Design review of a nanobody against a Streptomyces DHHA1 domain-containing protein

The target was a DHHA1 domain-containing protein from Streptomyces.

Target sequence: LQAAAGLAESAKDIKGVADVTGQVPDGTTADDQRKLVLDVRGRNQGGRAAVVALFSGVNGKPLTVIATNEAARERGLMAGELVRTAAKSLGGGGGGKPDVAQGGGQNPAAVGEAVVAVERLVADTAK

Starting nanobody, numbered sequentially rather than by an antibody scheme: QVQLVESGGGSVQAGGSLRLSCAASGVTDSIYGMGWFRQAPGKQREFVAAIDTYDGYPYYADSVKGRFTITRDNAKNTMYLQMDSLKPEDTAVYYCNAGEYFSFEPTDGYWGQGTQVTVSS

Here is the predicted structure of the unmutated complex.
Amino acid sequence: LQAAAGLAESAKDIKGVADVTGQVPDGTTADDQRKLVLDVRGRNQGGRAAVVALFSGVNGKPLTVIATNEAARERGLMAGELVRTAAKSLGGGGGGKPDVAQGGGQNPAAVGEAVVAVERLVADTAK
Amino acid sequence: QVQLVESGGGSVQAGGSLRLSCAASGVTDSIYGMGWFRQAPGKQREFVAAIDTYDGYPYYADSVKGRFTITRDNAKNTMYLQMDSLKPEDTAVYYCNAGEYFSFEPTDGYWGQGTQVTVSS
Repeated sequence: LQAAAGLAESAKDIKGVADVTGQVPDGTTADDQRKLVLDVRGRNQGGRAAVVALFSGVNGKPLTVIATNEAARERGLMAGELVRTAAKSLGGGGGGKPDVAQGGGQNPAAVGEAVVAVERLVADTAK
Repeated sequence: QVQLVESGGGSVQAGGSLRLSCAASGVTDSIYGMGWFRQAPGKQREFVAAIDTYDGYPYYADSVKGRFTITRDNAKNTMYLQMDSLKPEDTAVYYCNAGEYFSFEPTDGYWGQGTQVTVSS
């Protein structure tokens, strides 16, 4: 996954949490998006808490996959909750494993709002 | 490995009700999403409803919202789809699906063999 290093380098710092947000090409399968999100998560340096949220479109509808590392989960950042927050903004639902979850919605125009919602939840949870 | 067994399909007149069941067995501790898809002849398999097995959050396709209710009994690893106010357009094979993720799209994961629902006008 050649894009993973660039995504990892684009991380923002949100109260000590490395937060990666990105879009992947529309039509990317959920499996491939999960592989990419896990690759990006694995590139986080220094044991810092990491949240990786990737967004795409399938048939004109948004799809998101979010992963967290162990350090993030120790601070209460759970992939399922982050995904449900993003999916609520997208007009849909989500869920999955504690470390990787996926979701989607109806409104592709709301991806920016979903990103903000995730960032807000990260900031509120991490303190 | 997970096995899914559907039951509860059948034939009803329009306006009637059916309740589908999907029992999961095997190594189910990594199942975080369960749901129902359906396929009418000549059409692609389409999403009907799903439930997050962690906190029970349900999601419905617009075409069934308000008429169908998905629930789960965690102790029995069984998911139910209560289908009320059935329409001829609901006629399809209904497939139970389970996997590590909640999904709106036909994806990998475990699938049942399907149960036929036929709604007569």

All structures and binding effects described here were inferred by computation, and none was measured.

The first round made the replacements Y57R in the binder's CDR2 and Y101F in its CDR3. What they did to predicted binding was leave it about as it was. Binder Y57 had grazed target G92 and G93, and arginine only grazed K88. Binder F101 kept the tyrosine's packing against target R34 and Q102, trading K97 and V100 for A101, which suggested that the hydroxyl was dispensable. The starting design remained the current lead.

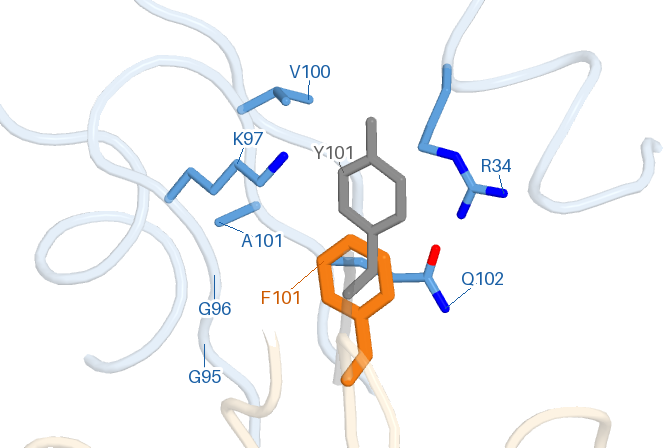
Y101F near target R34, K97 and Q102, with the old side chain gray, the new one orange and target residues blue. Only one of the repeated predictions is pictured each time, with dashes for its possible hydrogen bonds; the discussion ignores those that don't recur across predictions.

Round two tried E100R and S103T in CDR3. Taken on its own, the pair appeared binding-neutral in the predictions and was not kept. Binder E100 had rested against target K97, whereas arginine formed a salt bridge with D31 but approached the positive R34, possibly offsetting the gain. Binder T103 lost the serine's faint touch on target Q102. The pose also shifted, rearranging other CDR3 contacts.

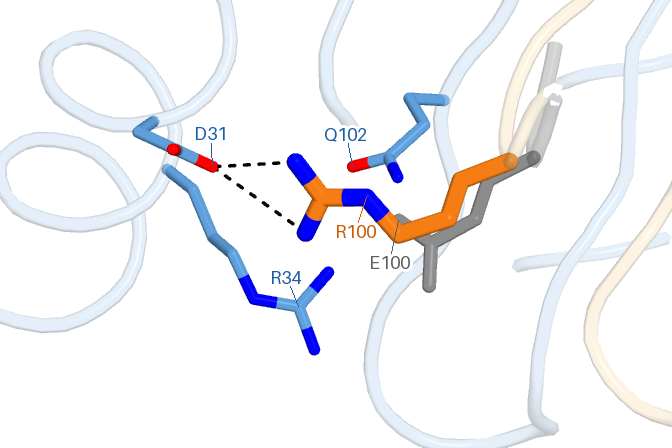
E100R near target D31, R34 and Q102, with the old binder laid onto the new pose.

Round three combined D55P in CDR2 with Y101K. Applied to this binder, they were predicted to be detrimental. Binder D55 had formed a salt bridge with target R84, and binder Y101 had lain against target R34, K97, V100 and Q102. The variant could not be placed reliably. Losing the bridge and bringing lysine toward positive target residues were both plausible costs.

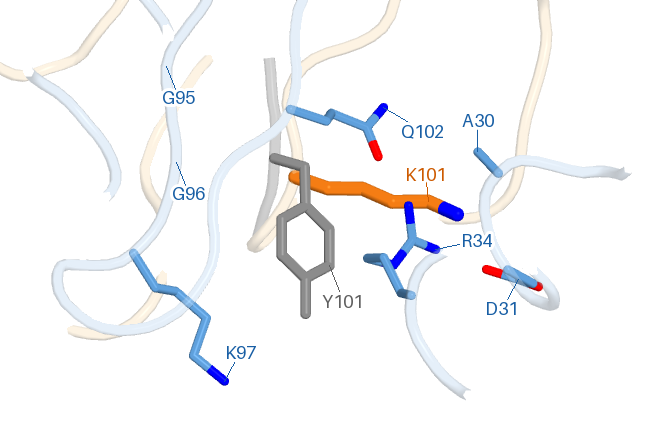
Y101K laid onto the earlier pose, near target R34, K97 and Q102.

Round four introduced Y59H in CDR2 with Y101T and F102L in CDR3. The sequence containing them was predicted to bind more loosely. Binder Y59 had covered target G92, while binder F102 had lain along target G93 to G95 with a backbone hydrogen bond to Q102. Glycines expose flat backbone that suits aromatic rings, so reduced ring surface may have mattered, though no dependable pose emerged.

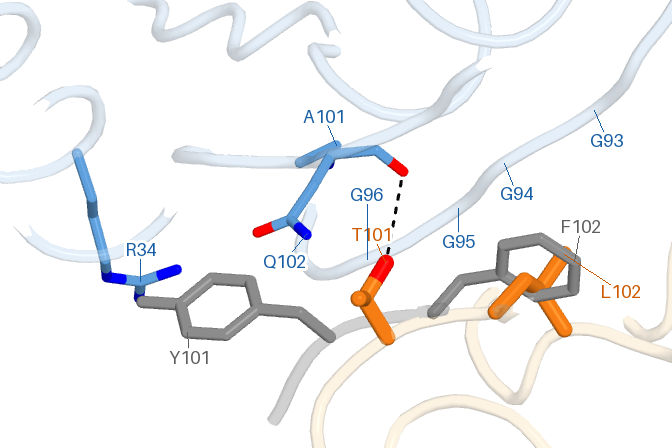
Y101T and F102L with target R34, G93 to G96 and Q102.

Round five placed D52W and D55W in CDR2. Their computed effect was to weaken binding. Both binder aspartates had formed salt bridges with target R84, which bulky, neutral tryptophans could not reproduce. That was a likely explanation, but the variant's position on the target was uncertain.

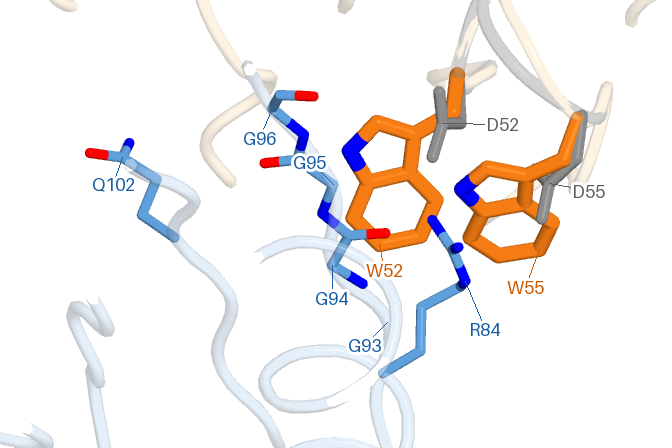
D52W and D55W laid onto the earlier pose, near target R84 and G93 to G96.

Round six joined Y57R to the CDR3 replacements F104L and E105Y. Taken as a set, they appeared to favor binding in the predictions, and the variant became the current lead. Binder E105 had only brushed target V58, but tyrosine packed against K61 and G104 and hydrogen-bonded to the backbone of P62 and G105. Binder L104 kept target G93 and G104 while releasing G92, and binder R57 settled against target R84 despite their shared charge. The tyrosine, offering both a ring and a hydroxyl, looked the likeliest contributor, although it was not tested alone.

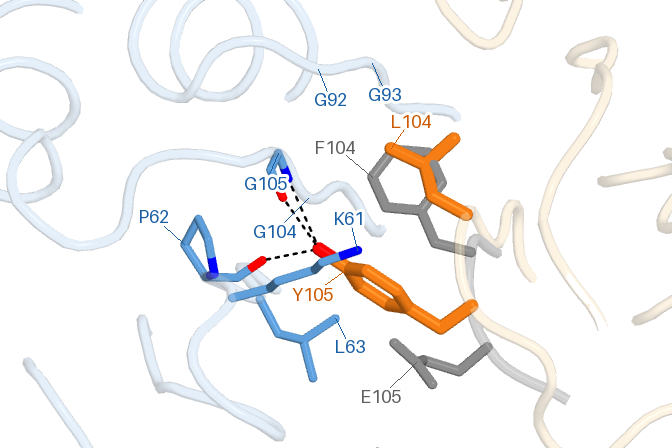
F104L and E105Y with target K61, P62, G93, G104 and G105.

Round seven tried Y32V in CDR1 with F102Y. Applied to the current lead, they were predicted to be strongly detrimental. Binder Y32 had spanned target G96, K97 and P98, a reach valine would probably lack. A hydroxyl on binder F102 might also have fitted poorly against target G93 to G95. Without a trustworthy pose, both ideas remained conjecture.

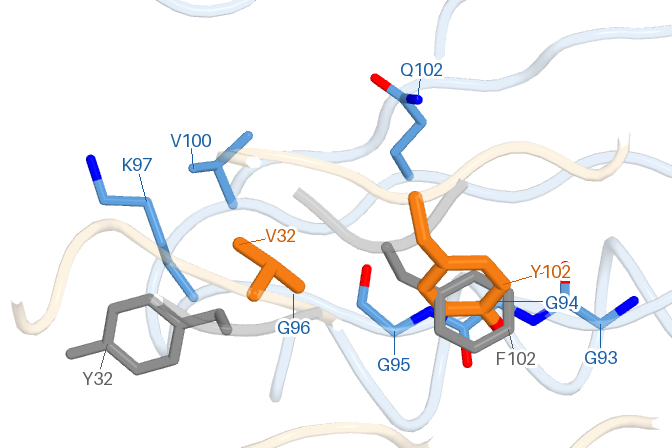
F102Y and Y32V laid onto the earlier pose, near target G93 to K97 and Q102.

Round eight made Y32S, Y59S and Y105H. The resulting sequence bound more loosely in the modelling, and its pose moved. Binder S32 had no lasting contact, and binder S59 only skimmed target G93 and G94, where tyrosine had packed against G93. Binder H105 still met target K61 but lacked the tyrosine's G104 packing and backbone hydrogen bonds. Any of these losses could have contributed.

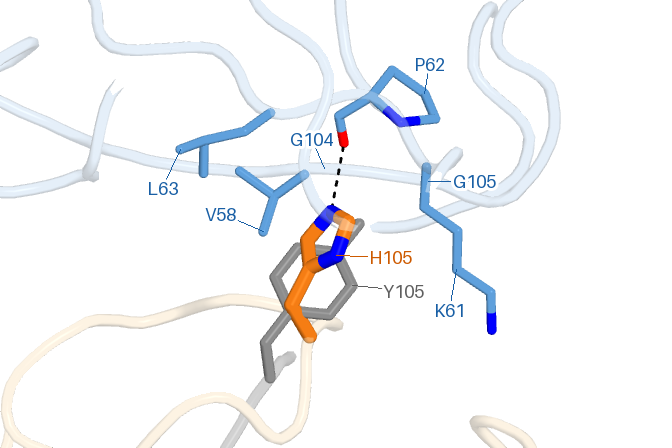
Y105H with target K61, P62, G104 and G105.

Round nine combined Y32S, Y59T and F102V. What they did to predicted binding was weaken it. Binder T59 preserved the packing on target G93, but binder S32 scarcely reached target G96 and K97. Binder V102 held target G94 and G95 while losing G93 and the backbone hydrogen bond to Q102, hinting that phenylalanine helped position the loop's main chain.

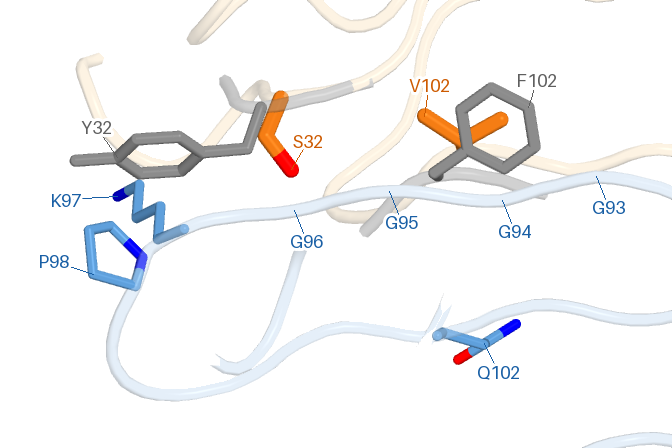
F102V and Y32S with target G93 to P98 and Q102.

Round ten paired Y32T with Y101F. On its own, this pair appeared to favor predicted binding, and both replacements entered the current lead. Binder T32 kept only target K97 from the tyrosine's contacts, but binder D29 gained a backbone hydrogen bond to that lysine and binder Y54 gained packing against it. Binder F101 met target R34, V100 and Q102 as before. Threonine may have let its neighbors approach, though smaller size alone was an insufficient explanation, since the combinations containing serine or valine had fared worse.

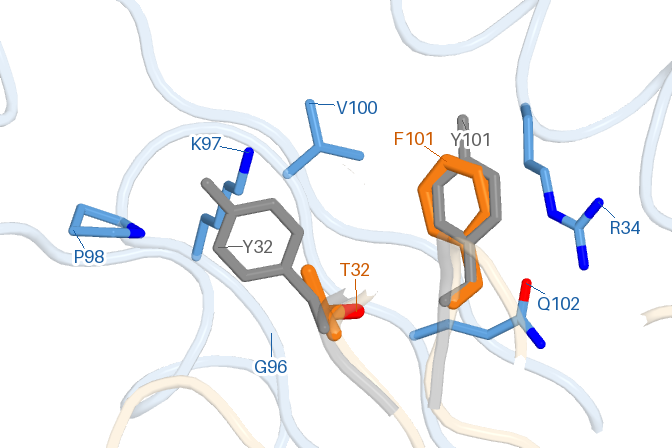
Y101F and Y32T with target R34, K97, V100 and Q102.

Round eleven introduced T32N, Y59E and F102K. Applied to this binder, they were predicted to harm binding greatly. The old residues had packed against target K97 and the glycines from G92 to G95, and no credible pose was found for the new ones. Charged side chains were probably poor substitutes for rings on a glycine surface with no countercharge.

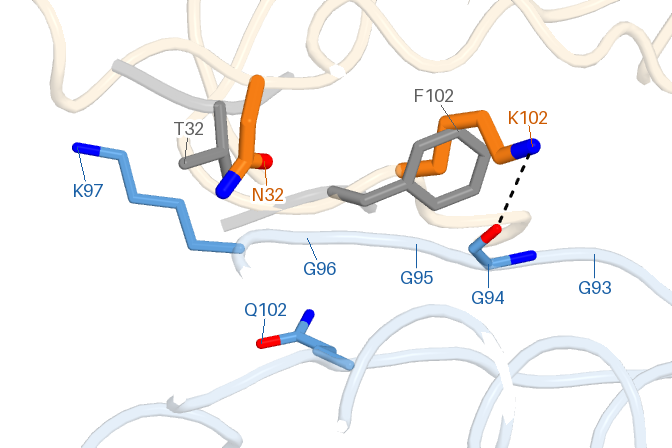
F102K and T32N with target G93 to K97 and Q102.

Round twelve tried Y54F in CDR2 and D108N in CDR3. The sequence containing them was expected to bind more loosely. Binder F54 packed against target K97 and P98 just as tyrosine had, and neither residue at binder position 108 made a stable contact. The contacts did not explain the decline.

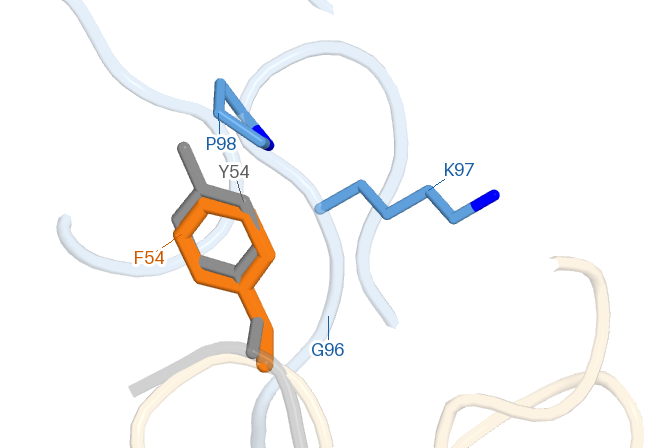
Y54F with target G96, K97 and P98.

Round thirteen made F101G and Y105S. Their modelled effect was to weaken binding sharply. Binder G101 retained only a trace of the ring's contact with target R34 and Q102, and binder S105 lost the tyrosine's packing and hydrogen bonds altogether. New hydrogen bonds involving backbone, from binder Y59 to target G94 and binder E100 to target R34, apparently could not make up for the missing rings.

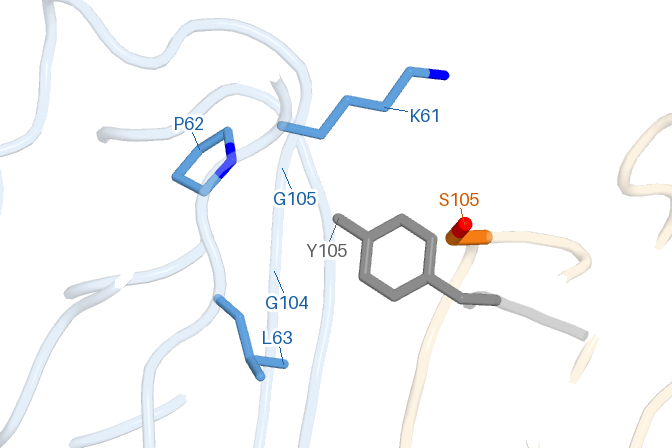
Y105S with target K61, P62, G104 and G105.

Round fourteen combined D52H, R57Y and F102H. Taken together, they appeared to disfavor binding heavily in the predictions. Binder D52 had bridged to target R84, packed against G95 and hydrogen-bonded to the G96 backbone, while binder R57 had by now paired with target E81. The replacements removed those charges and made the ring at binder position 102 more polar, but the pose was too uncertain to show what mattered most.

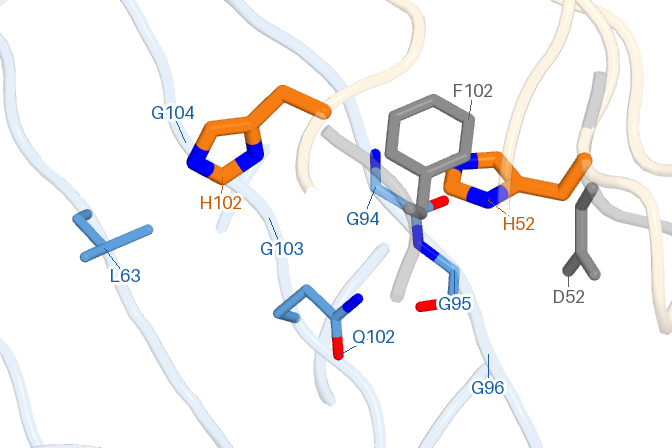
D52H and F102H with target G94 to G96 and Q102 to G104.

Round fifteen tried D52N, F101Y and Y105E. Applied to the current lead, they were predicted to be detrimental. Binder N52 lost the salt bridge to target R84 and only brushed G95 and G96, and binder Y101 lost target V100. Binder E105 formed a salt bridge with target K61 in place of the tyrosine's packing and hydrogen bonds, which seemingly did not cover the combined losses.

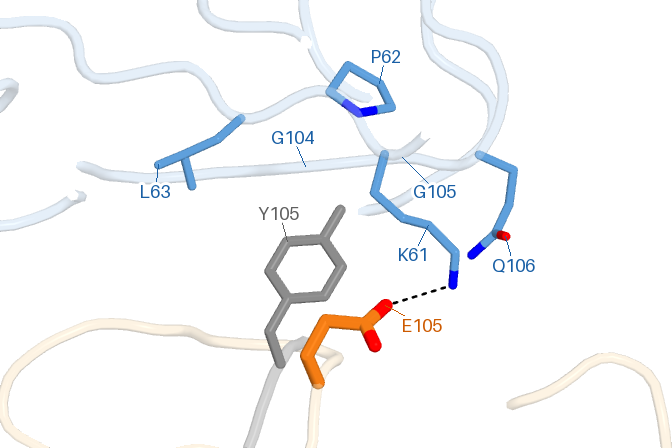
Y105E with target K61, P62 and G104 to Q106.

Round sixteen placed D55V and R57W in CDR2. That sequence was predicted to bind with roughly unchanged tightness and was not adopted. Binder V55 gave up the salt bridge to target R84 but also removed a negative charge near E81. Binder W57 exchanged the arginine's attraction to target E81 and repulsion from R84 for packing across G80, E81, R84 and G95. Binder Y59 gained a hydrogen bond to the target G91 backbone as binder D52 lost its bond to G96. Gains and losses may have cancelled.

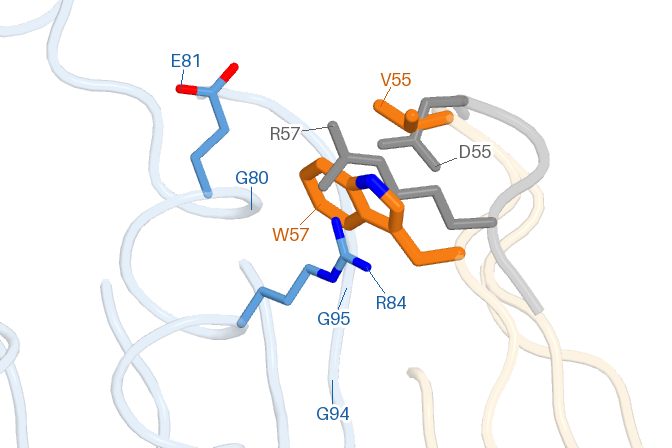
R57W and D55V with target G80, E81, R84 and G95.

Round seventeen paired G33A in CDR1 with D108E. What they did to predicted binding was strengthen it, and both were kept. Binder D108 had held no lasting contact, whereas glutamate, one methylene longer, formed a salt bridge with target R34. Binder position 33 had no stable target contact before or after, and binder D52 and F102 both lost packing on target G95. The added reach was the simplest explanation, though alanine might have helped by stiffening its loop.

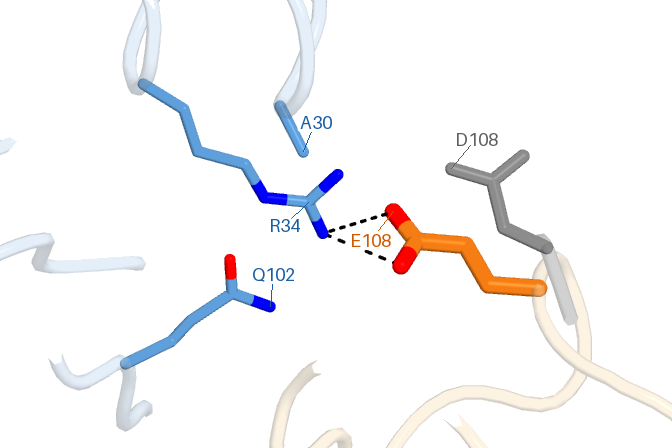
D108E with target A30, R34 and Q102.

This variant was the best overall, carrying Y32T, G33A, Y57R, Y101F, F104L, E105Y and D108E. It was predicted to bind far better than the starting nanobody, with moderate confidence in the modelled interface.

Final sequence: QVQLVESGGGSVQAGGSLRLSCAASGVTDSITAMGWFRQAPGKQREFVAAIDTYDGRPYYADSVKGRFTITRDNAKNTMYLQMDSLKPEDTAVYYCNAGEFFSLYPTEGYWGQGTQVTVSS

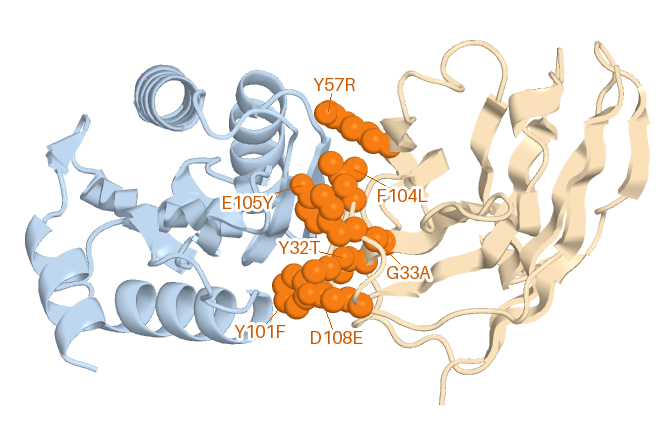
The final complex, with the target pale blue, the binder pale orange and side chains that differ from the start as orange spheres.

The predictions favored a binder that laid aromatic rings over the target's glycine-rich strand and its neighbors. In CDR3, that meant phenylalanine or tyrosine at 101 against target R34 and Q102, phenylalanine at 102 over target G93 and G94, and tyrosine at 105 against target K61 and the G105 backbone. Binder Y59 and L104 covered further glycines, while binder D29, T32 and Y54 engaged target K97 and P98.

They also favored acidic side chains that reached the target's arginines, with aspartate at binder position 52 for R84 and glutamate at 108 for R34. Binder positions 55 and 57 were more permissive, accepting either the charged pair or valine with tryptophan. The changes to avoid were replacing binder F102 or D52, removing the ring at 101, and giving up tyrosine at 105. Every variant that did so was predicted to bind worse, although each carried several replacements, so the cost at any one position remained an inference.